Designing a minibinder against a Fulvivirga sigma factor

The target is a sigma-70 family RNA polymerase sigma factor from Fulvivirga sp.

Target sequence: MKRIALDTFTDLELCDLLRESSHRTLKYIYDKHWQSLYQHSYKFLKDEELAKDVVQEVFFDFWKRREELKIDNIRAYLFQSVKFQSLKNLRRLDNLDIYEAHFENFLSSNNTQEQLDFDELNLVIKNSLNELPEKYRQMFEMSKFEHLSNKEIAERLSLSTRTVEWYLLKISKHLKTSLAYCSHLLIALFA

Starting binder: SKEEERIIKDIQKLAIKASRILLIITDDEGGYTNPEYQKEYIEAFNRTIKQITYLFKLLIKLMQ

Co-folded model of the target and the binder:
Amino acid sequence: MKRIALDTFTDLELCDLLRESSHRTLKYIYDKHWQSLYQHSYKFLKDEELAKDVVQEVFFDFWKRREELKIDNIRAYLFQSVKFQSLKNLRRLDNLDIYEAHFENFLSSNNTQEQLDFDELNLVIKNSLNELPEKYRQMFEMSKFEHLSNKEIAERLSLSTRTVEWYLLKISKHLKTSLAYCSHLLIALFA
Amino acid sequence: SKEEERIIKDIQKLAIKASRILLIITDDEGGYTNPEYQKEYIEAFNRTIKQITYLFKLLIKLMQ
């Protein structure tokens, strides 16, 4: 039975209650946010069990860190935590330890892309491009097909030049490696 | 061969992983993103991309 409704408290006040080890406050925050956090984690992981695990890990870490947290937007903090925990799960999904010694040598070298001849890899490249939000695809097209400078793209989209550089760097690195198996496309896209 | 097929499957897994990391990098839900976390996301993406490139080169050697 609740004596005072927790929905009248600010997020800073809820954090104060958490520092006092209020399990009632933790349950309130969990009940309010767990479903949206689950849906968000599922967006990244596409796996129900992993998404449930991420939500559990987020709230476990949130409770564990309660004495040090001073946040005025609990929702934003929890969504950022979902992103971080989702990354941790993605890192654990591959079984690439057998390549690790040779891979580290590869990291120290400059790589030349080779022509790719596999239909399955082409499908993966196509799917990777289709998973980008439309605005990032638009920026890529402005840069590579319309040949606009980063400054011109920034002016057209009302963004800072630094923001455009950052996104295009992310897109270019994604595509360069995804297209390493299709060297003809790489030459056409990045020449 | 079984080794070539295994490497192809590993490349596919890594490409899917890279796509999911890119979704994390470009996600703006919840507003502000901690710059240190964002740096870590980008580094994880870049490492995954380099892993794909390495396995592709290994596959090419095996097919010759």

All structures and binding outcomes here are computed predictions, untested by experiment.

The first trial is I24L/Y54F, and the variant's predicted affinity is roughly maintained. In the binder's first helix, L24 keeps isoleucine's contacts with target F44, K83 and L87, losing only S86. In the second helix, F54 meets the same target residues as the tyrosine: Y99, H102, F103 and F106. The pose shifts, but the hydroxyl appears dispensable. A tie is not carried forward, so the starting design remains the running best.

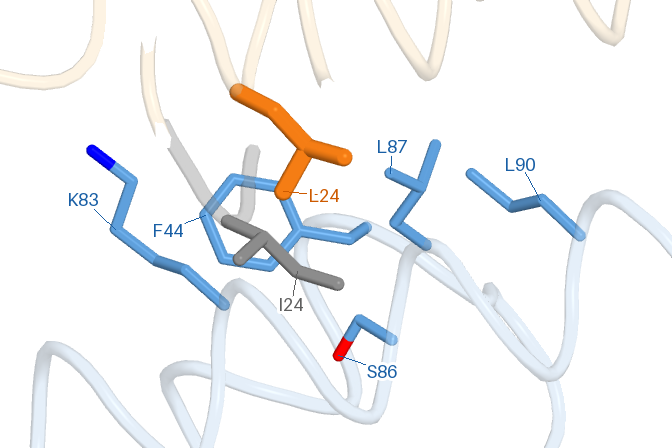
I24L near target F44, K83, S86 and L87, with the old side chain gray, the new one orange and target residues blue. Only one of the repeated predictions is pictured each time, with dashes for its possible hydrogen bonds; the text follows the consensus of the predictions, so the two can differ.

The I21V/F45I variant should bind far less tightly than the running best, according to the prediction. Binder I21 lies against target L87, while F45, in the second helix, has no steady target contact. With both shrunk, the model cannot place the binder reliably. Valine may fall short of L87, or the phenylalanine may support the binder's own fold.

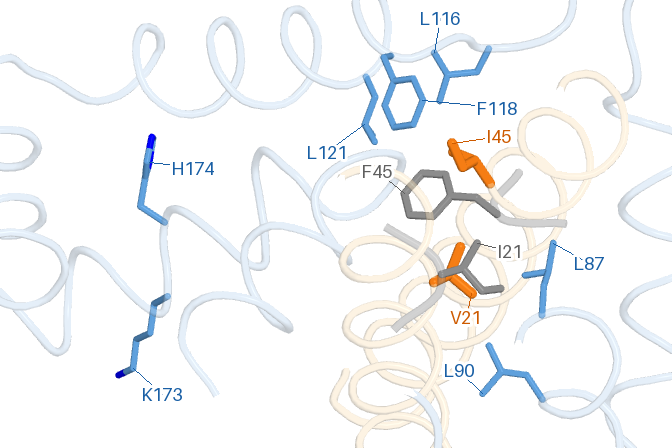
I21V/F45I with target residues including L87, L90, F118 and L121.

In a word, the prediction for Y54H/L59V is worse. The binder takes a different pose, and H54 holds none of tyrosine's four partners. Position 59, late in the second helix, has no steady contact before or after. A smaller, more polar ring plausibly suits this aromatic patch poorly, though L59V may contribute.

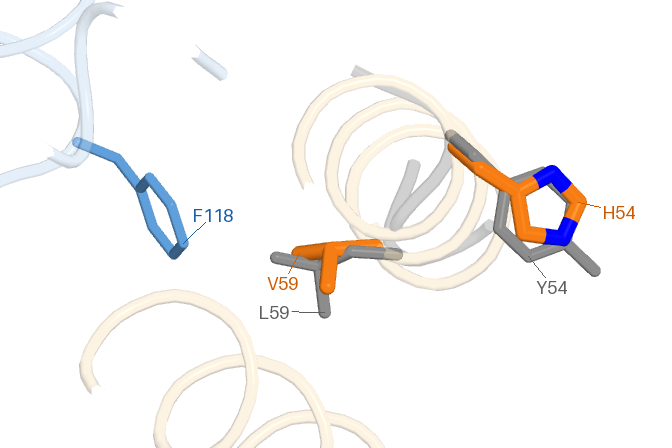
Y54H/L59V near target F118, with the old binder laid onto the new pose.

With L14K/D27W, predicted affinity drops sharply, and no dependable pose emerges. In the running best, first-helix L14 rests on target L96. D27, in the binder's loop, hydrogen-bonds to target H40, forms a salt bridge with K43 and touches F44 and K83. Tryptophan cannot replace that charge pairing, and lysine puts a charge on a hydrophobic contact. Either could be costly.

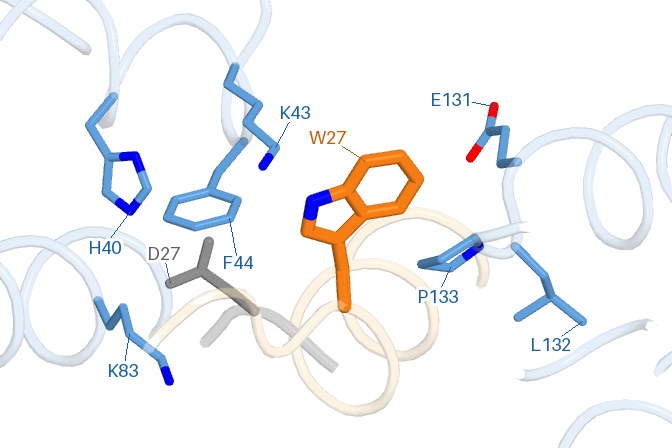
D27W laid onto the earlier pose, near target H40, K43, F44 and K83.

The L22S/L58M variant is expected to bind about as well as the running best. First-helix position 22 has no steady target contact as leucine or serine. In the second helix, M58 takes over leucine's contact with target Y99, as a flexible hydrophobic side chain reasonably might. The pose shifts, and neither swap is kept.

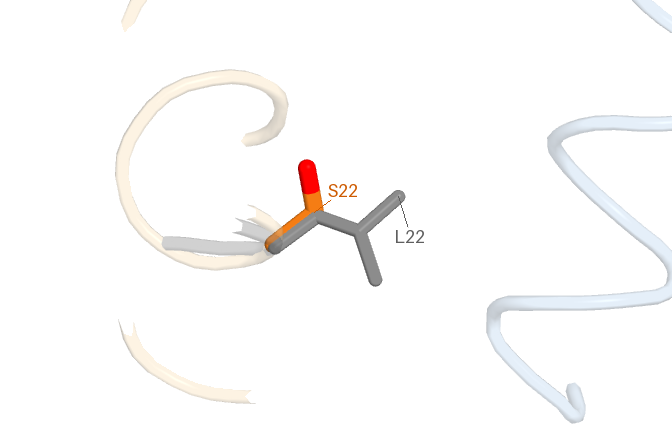
L22S, with no target residue close enough to be drawn.

For D10E/L23F, the forecast is much worse. Both sites are in the first helix. D10 touches target L96 and hydrogen-bonds to Y99, whereas the longer glutamate only grazes N95 and L96 in a shifted pose. F23 keeps leucine's contact with target F44 and adds K176. Preserving charge does not preserve geometry, which may explain the loss, although the bulk at 23 is also a suspect.

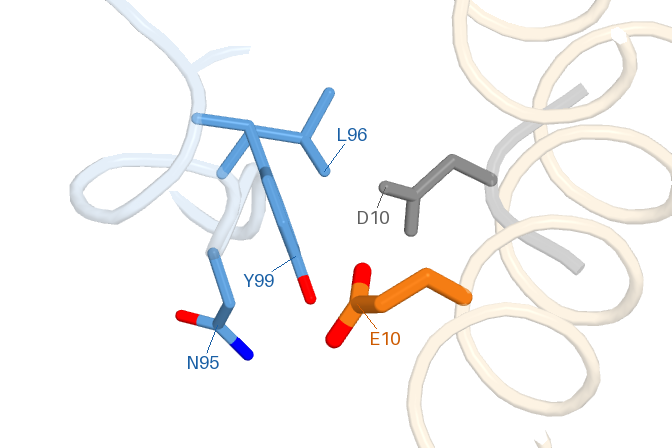
D10E near target N95, L96 and Y99.

The K50M/Y54H variant's predicted affinity decreases. Second-helix K50 lies along target F103 and L107, but methionine only brushes Y99. H54 retains target F103 and F106 while losing Y99 and H102. The shifted pose also breaks binder D10's hydrogen bond and brings binder R47 near target R91, a like charge. Both H54 variants fare worse, which points toward the histidine without isolating it.

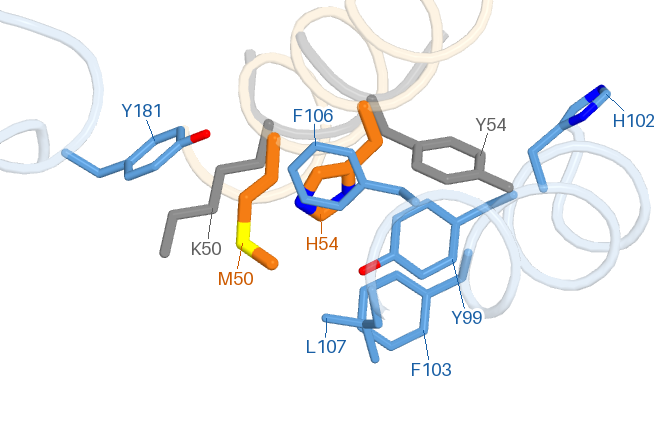
K50M/Y54H near target Y99, H102, F103, F106 and L107.

The K50W/T53I variant should, by the model's estimate, bind more tightly than the running best. W50 keeps target F103 and L107 and adds F106; its broad ring seems well matched to this hydrophobic surface. One turn along, T53 only skims target F106, whereas I53 settles against V124. As the pose shifts, binder A15 and A18 reach target Y181 and L185. The swaps share the credit, and both enter the new running best.

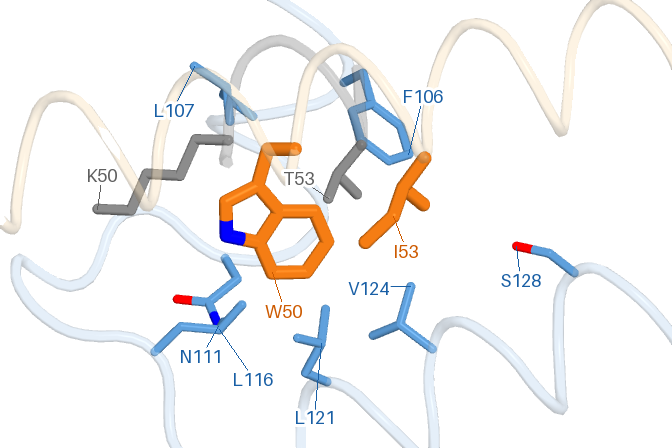
K50W/T53I near target F106, L107, L121 and V124.

The one-word prediction for T26I/W50K is neutral. Restoring lysine gives up target F106. Meanwhile, position 26 at the end of the first helix goes from no steady contact to touching target F140, L175 and K176, with backbone hydrogen bonds to K144 and S172. These gains might offset the lost ring, so the tie does not show that tryptophan is unimportant. The running best keeps T26 and W50.

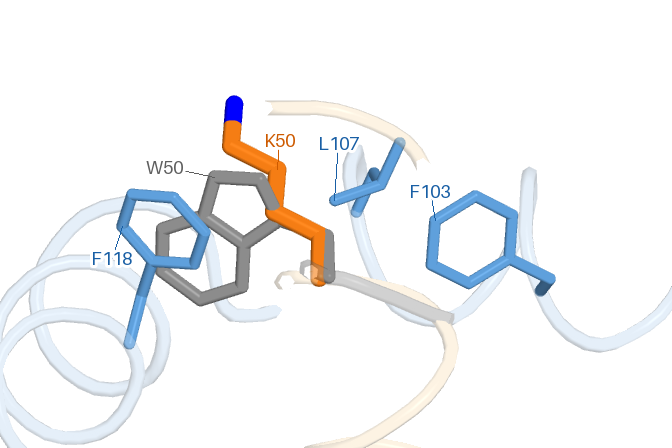
W50K near target F103, L107 and F118.

For I24N/D27F, computed affinity falls steeply, and the model finds no convincing placement. Asparagine puts a polar group where I24 nestles among target F44, K83, S86 and L87. Phenylalanine removes the charge with which D27 now pairs with both target K43 and K83. Both aromatic replacements of D27 accompany a large loss, suggesting that the acid matters, though each comes with another disruptive swap.

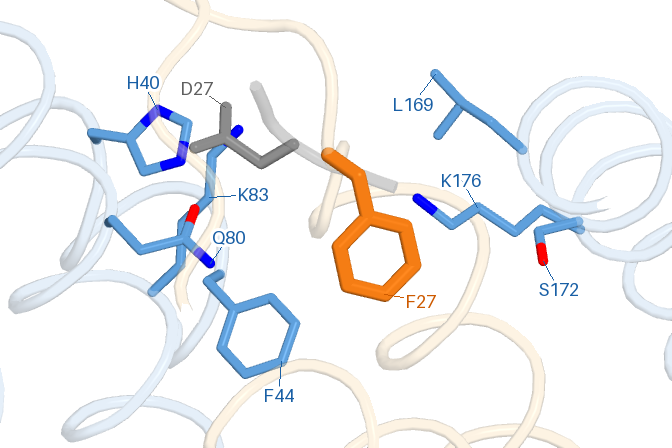
D27F with target residues including H40, F44, Q80 and K83.

The E4Q/R47A variant is predicted to bind less tightly than the running best. E4, near the binder's N-terminus, forms a salt bridge with target K170. Second-helix R47 forms another with target E104 and leans on F103. Neither replacement holds a steady contact, and the pose shifts. Removing two complementary charges is a likely cause, with their shares unknown.

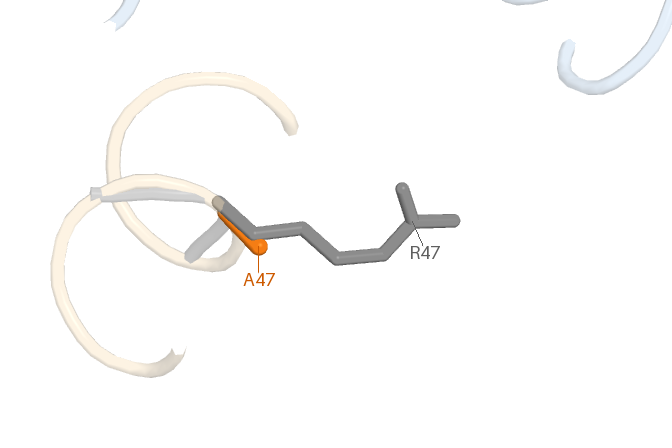
R47A, with no target residue close enough to be drawn.

Summed up in a word, D10G/I11V is predicted to be worse. Glycine loses the hydrogen bond to target Y99 and scarcely reaches L96; it also tends to destabilize helices. Next door, V11 trades isoleucine's faint touch on target S178 for contact with F190. The shifted pose costs binder N34 its backbone hydrogen bond to target Q80, and the new contacts apparently fail to compensate.

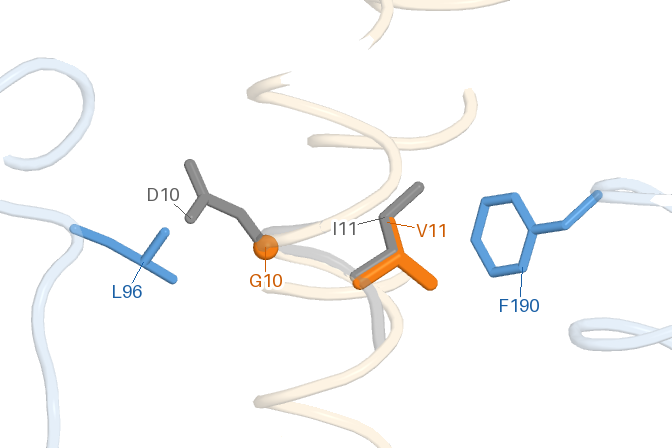
D10G/I11V near target L96 and F190.

The Y32E/I53T variant's modelled affinity is about unchanged. In the binder's loop, Y32 rests against target Q80, while E32 makes a backbone hydrogen bond to it. T53 gives up isoleucine's contact with target V124. That contact therefore looks nonessential, unless the glutamate makes up for it. Neither swap is carried forward.

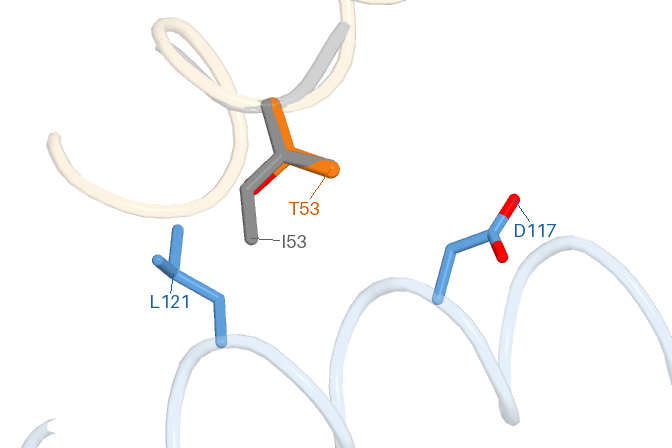
I53T near target D117 and L121.

The D10K/F56Q variant is expected to bind more tightly than the running best. K10 gives up target Y99 but stays against L96, hydrogen-bonds to the backbone of N95 and forms a salt bridge with D97. Lysine's hydrocarbon stem and charged tip seem to suit this partly greasy, partly acidic loop. In the second helix, Q56 loses phenylalanine's contacts with target S128 and L175 and only grazes I187. The pose shifts, and binder K17 exchanges its salt bridge to target D94 for hydrogen bonds to the backbone of L90 and L93. Neither swap is tested alone, and both join the running best.

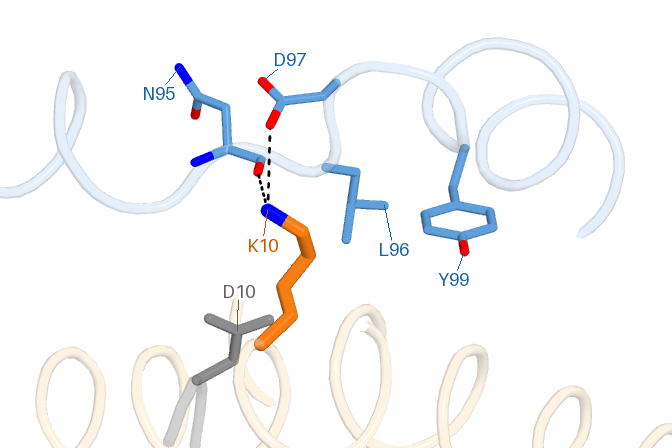
D10K near target N95, L96, D97 and Y99.

The predicted verdict on K10P/I25N is far worse. Proline loses all of lysine's contacts and, lacking a backbone NH, probably distorts the first helix. Further along, I25 has no steady target contact, and N25 only brushes target K83 and F118. Binder I7, K13 and K17 also lose contacts, consistent with a disturbance spreading along that helix.

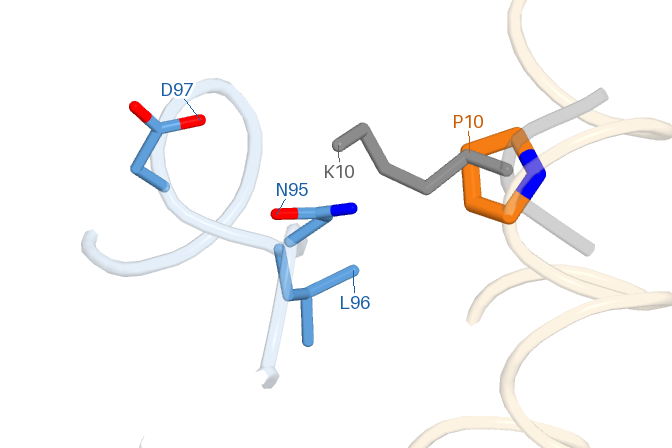
K10P near target N95, L96 and D97.

With K10M/I52V, predicted affinity holds about level. M10 loses the salt bridge and hydrogen bond but lies against target L96 and Y99. Second-helix V52 touches target I187, where isoleucine has no steady contact, while binder L55 loses target Y99. Positive charge at 10 thus seems optional if other contacts replace it. The running best is unchanged.

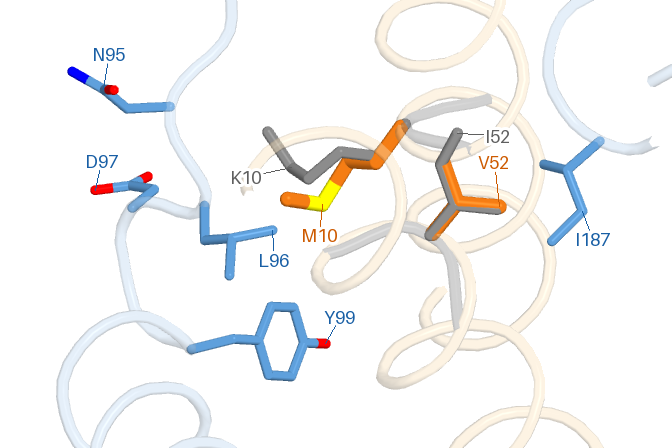
K10M/I52V near target N95, L96, D97, Y99 and I187.

The overall best design carries D10K/K50W/T53I/F56Q. It is predicted to bind far better than the starting design, with a confidently modelled interface.

Final binder: SKEEERIIKKIQKLAIKASRILLIITDDEGGYTNPEYQKEYIEAFNRTIWQIIYLQKLLIKLMQ

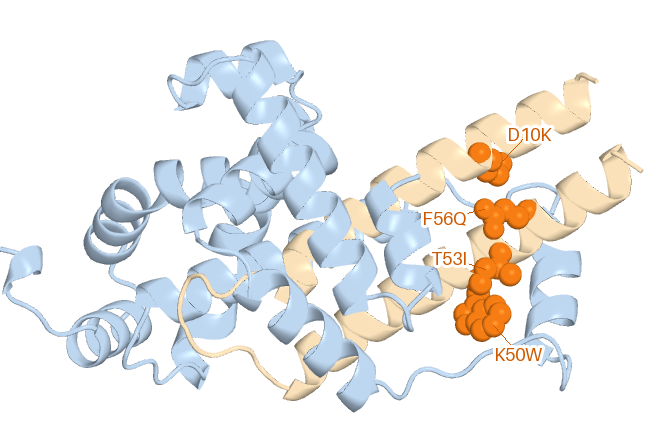
The final complex, with the target pale blue, the binder pale orange and side chains that differ from the start as orange spheres.

The predictions favor a binder that covers two hydrophobic patches. Around target F44, F84 and L87, the contacts come from aliphatic I21, L23 and I24, with leucine tolerated at 24, and aromatic Y37 and Y41, which no trial alters. Across target Y99, H102, F103, F106 and L107, they favor tyrosine or phenylalanine at 54 and leucine or methionine at 58. Tryptophan at 50 covers much of this patch and reaches target Q113 and E114 in the final model. I53 and Q56 make no steady contact there, so their value is uncertain.

Around those patches, the models favor complementary charges: binder D27 facing target K43, and R47 facing E100 and E104. Binder E29 and E40 also pair with target R75 and R91, though neither is varied. At position 10, they favor a side chain that stays against target L96, either lysine reaching D97 or methionine reaching Y99.

The predictions argue against aromatics at 27, asparagine at 24, histidine at 54, alanine at 47, and glycine, proline or glutamate at 10. They also discourage L14K and shrinking I21 and F45 together. Every trial changes two residues, so each warning about a single position remains an inference.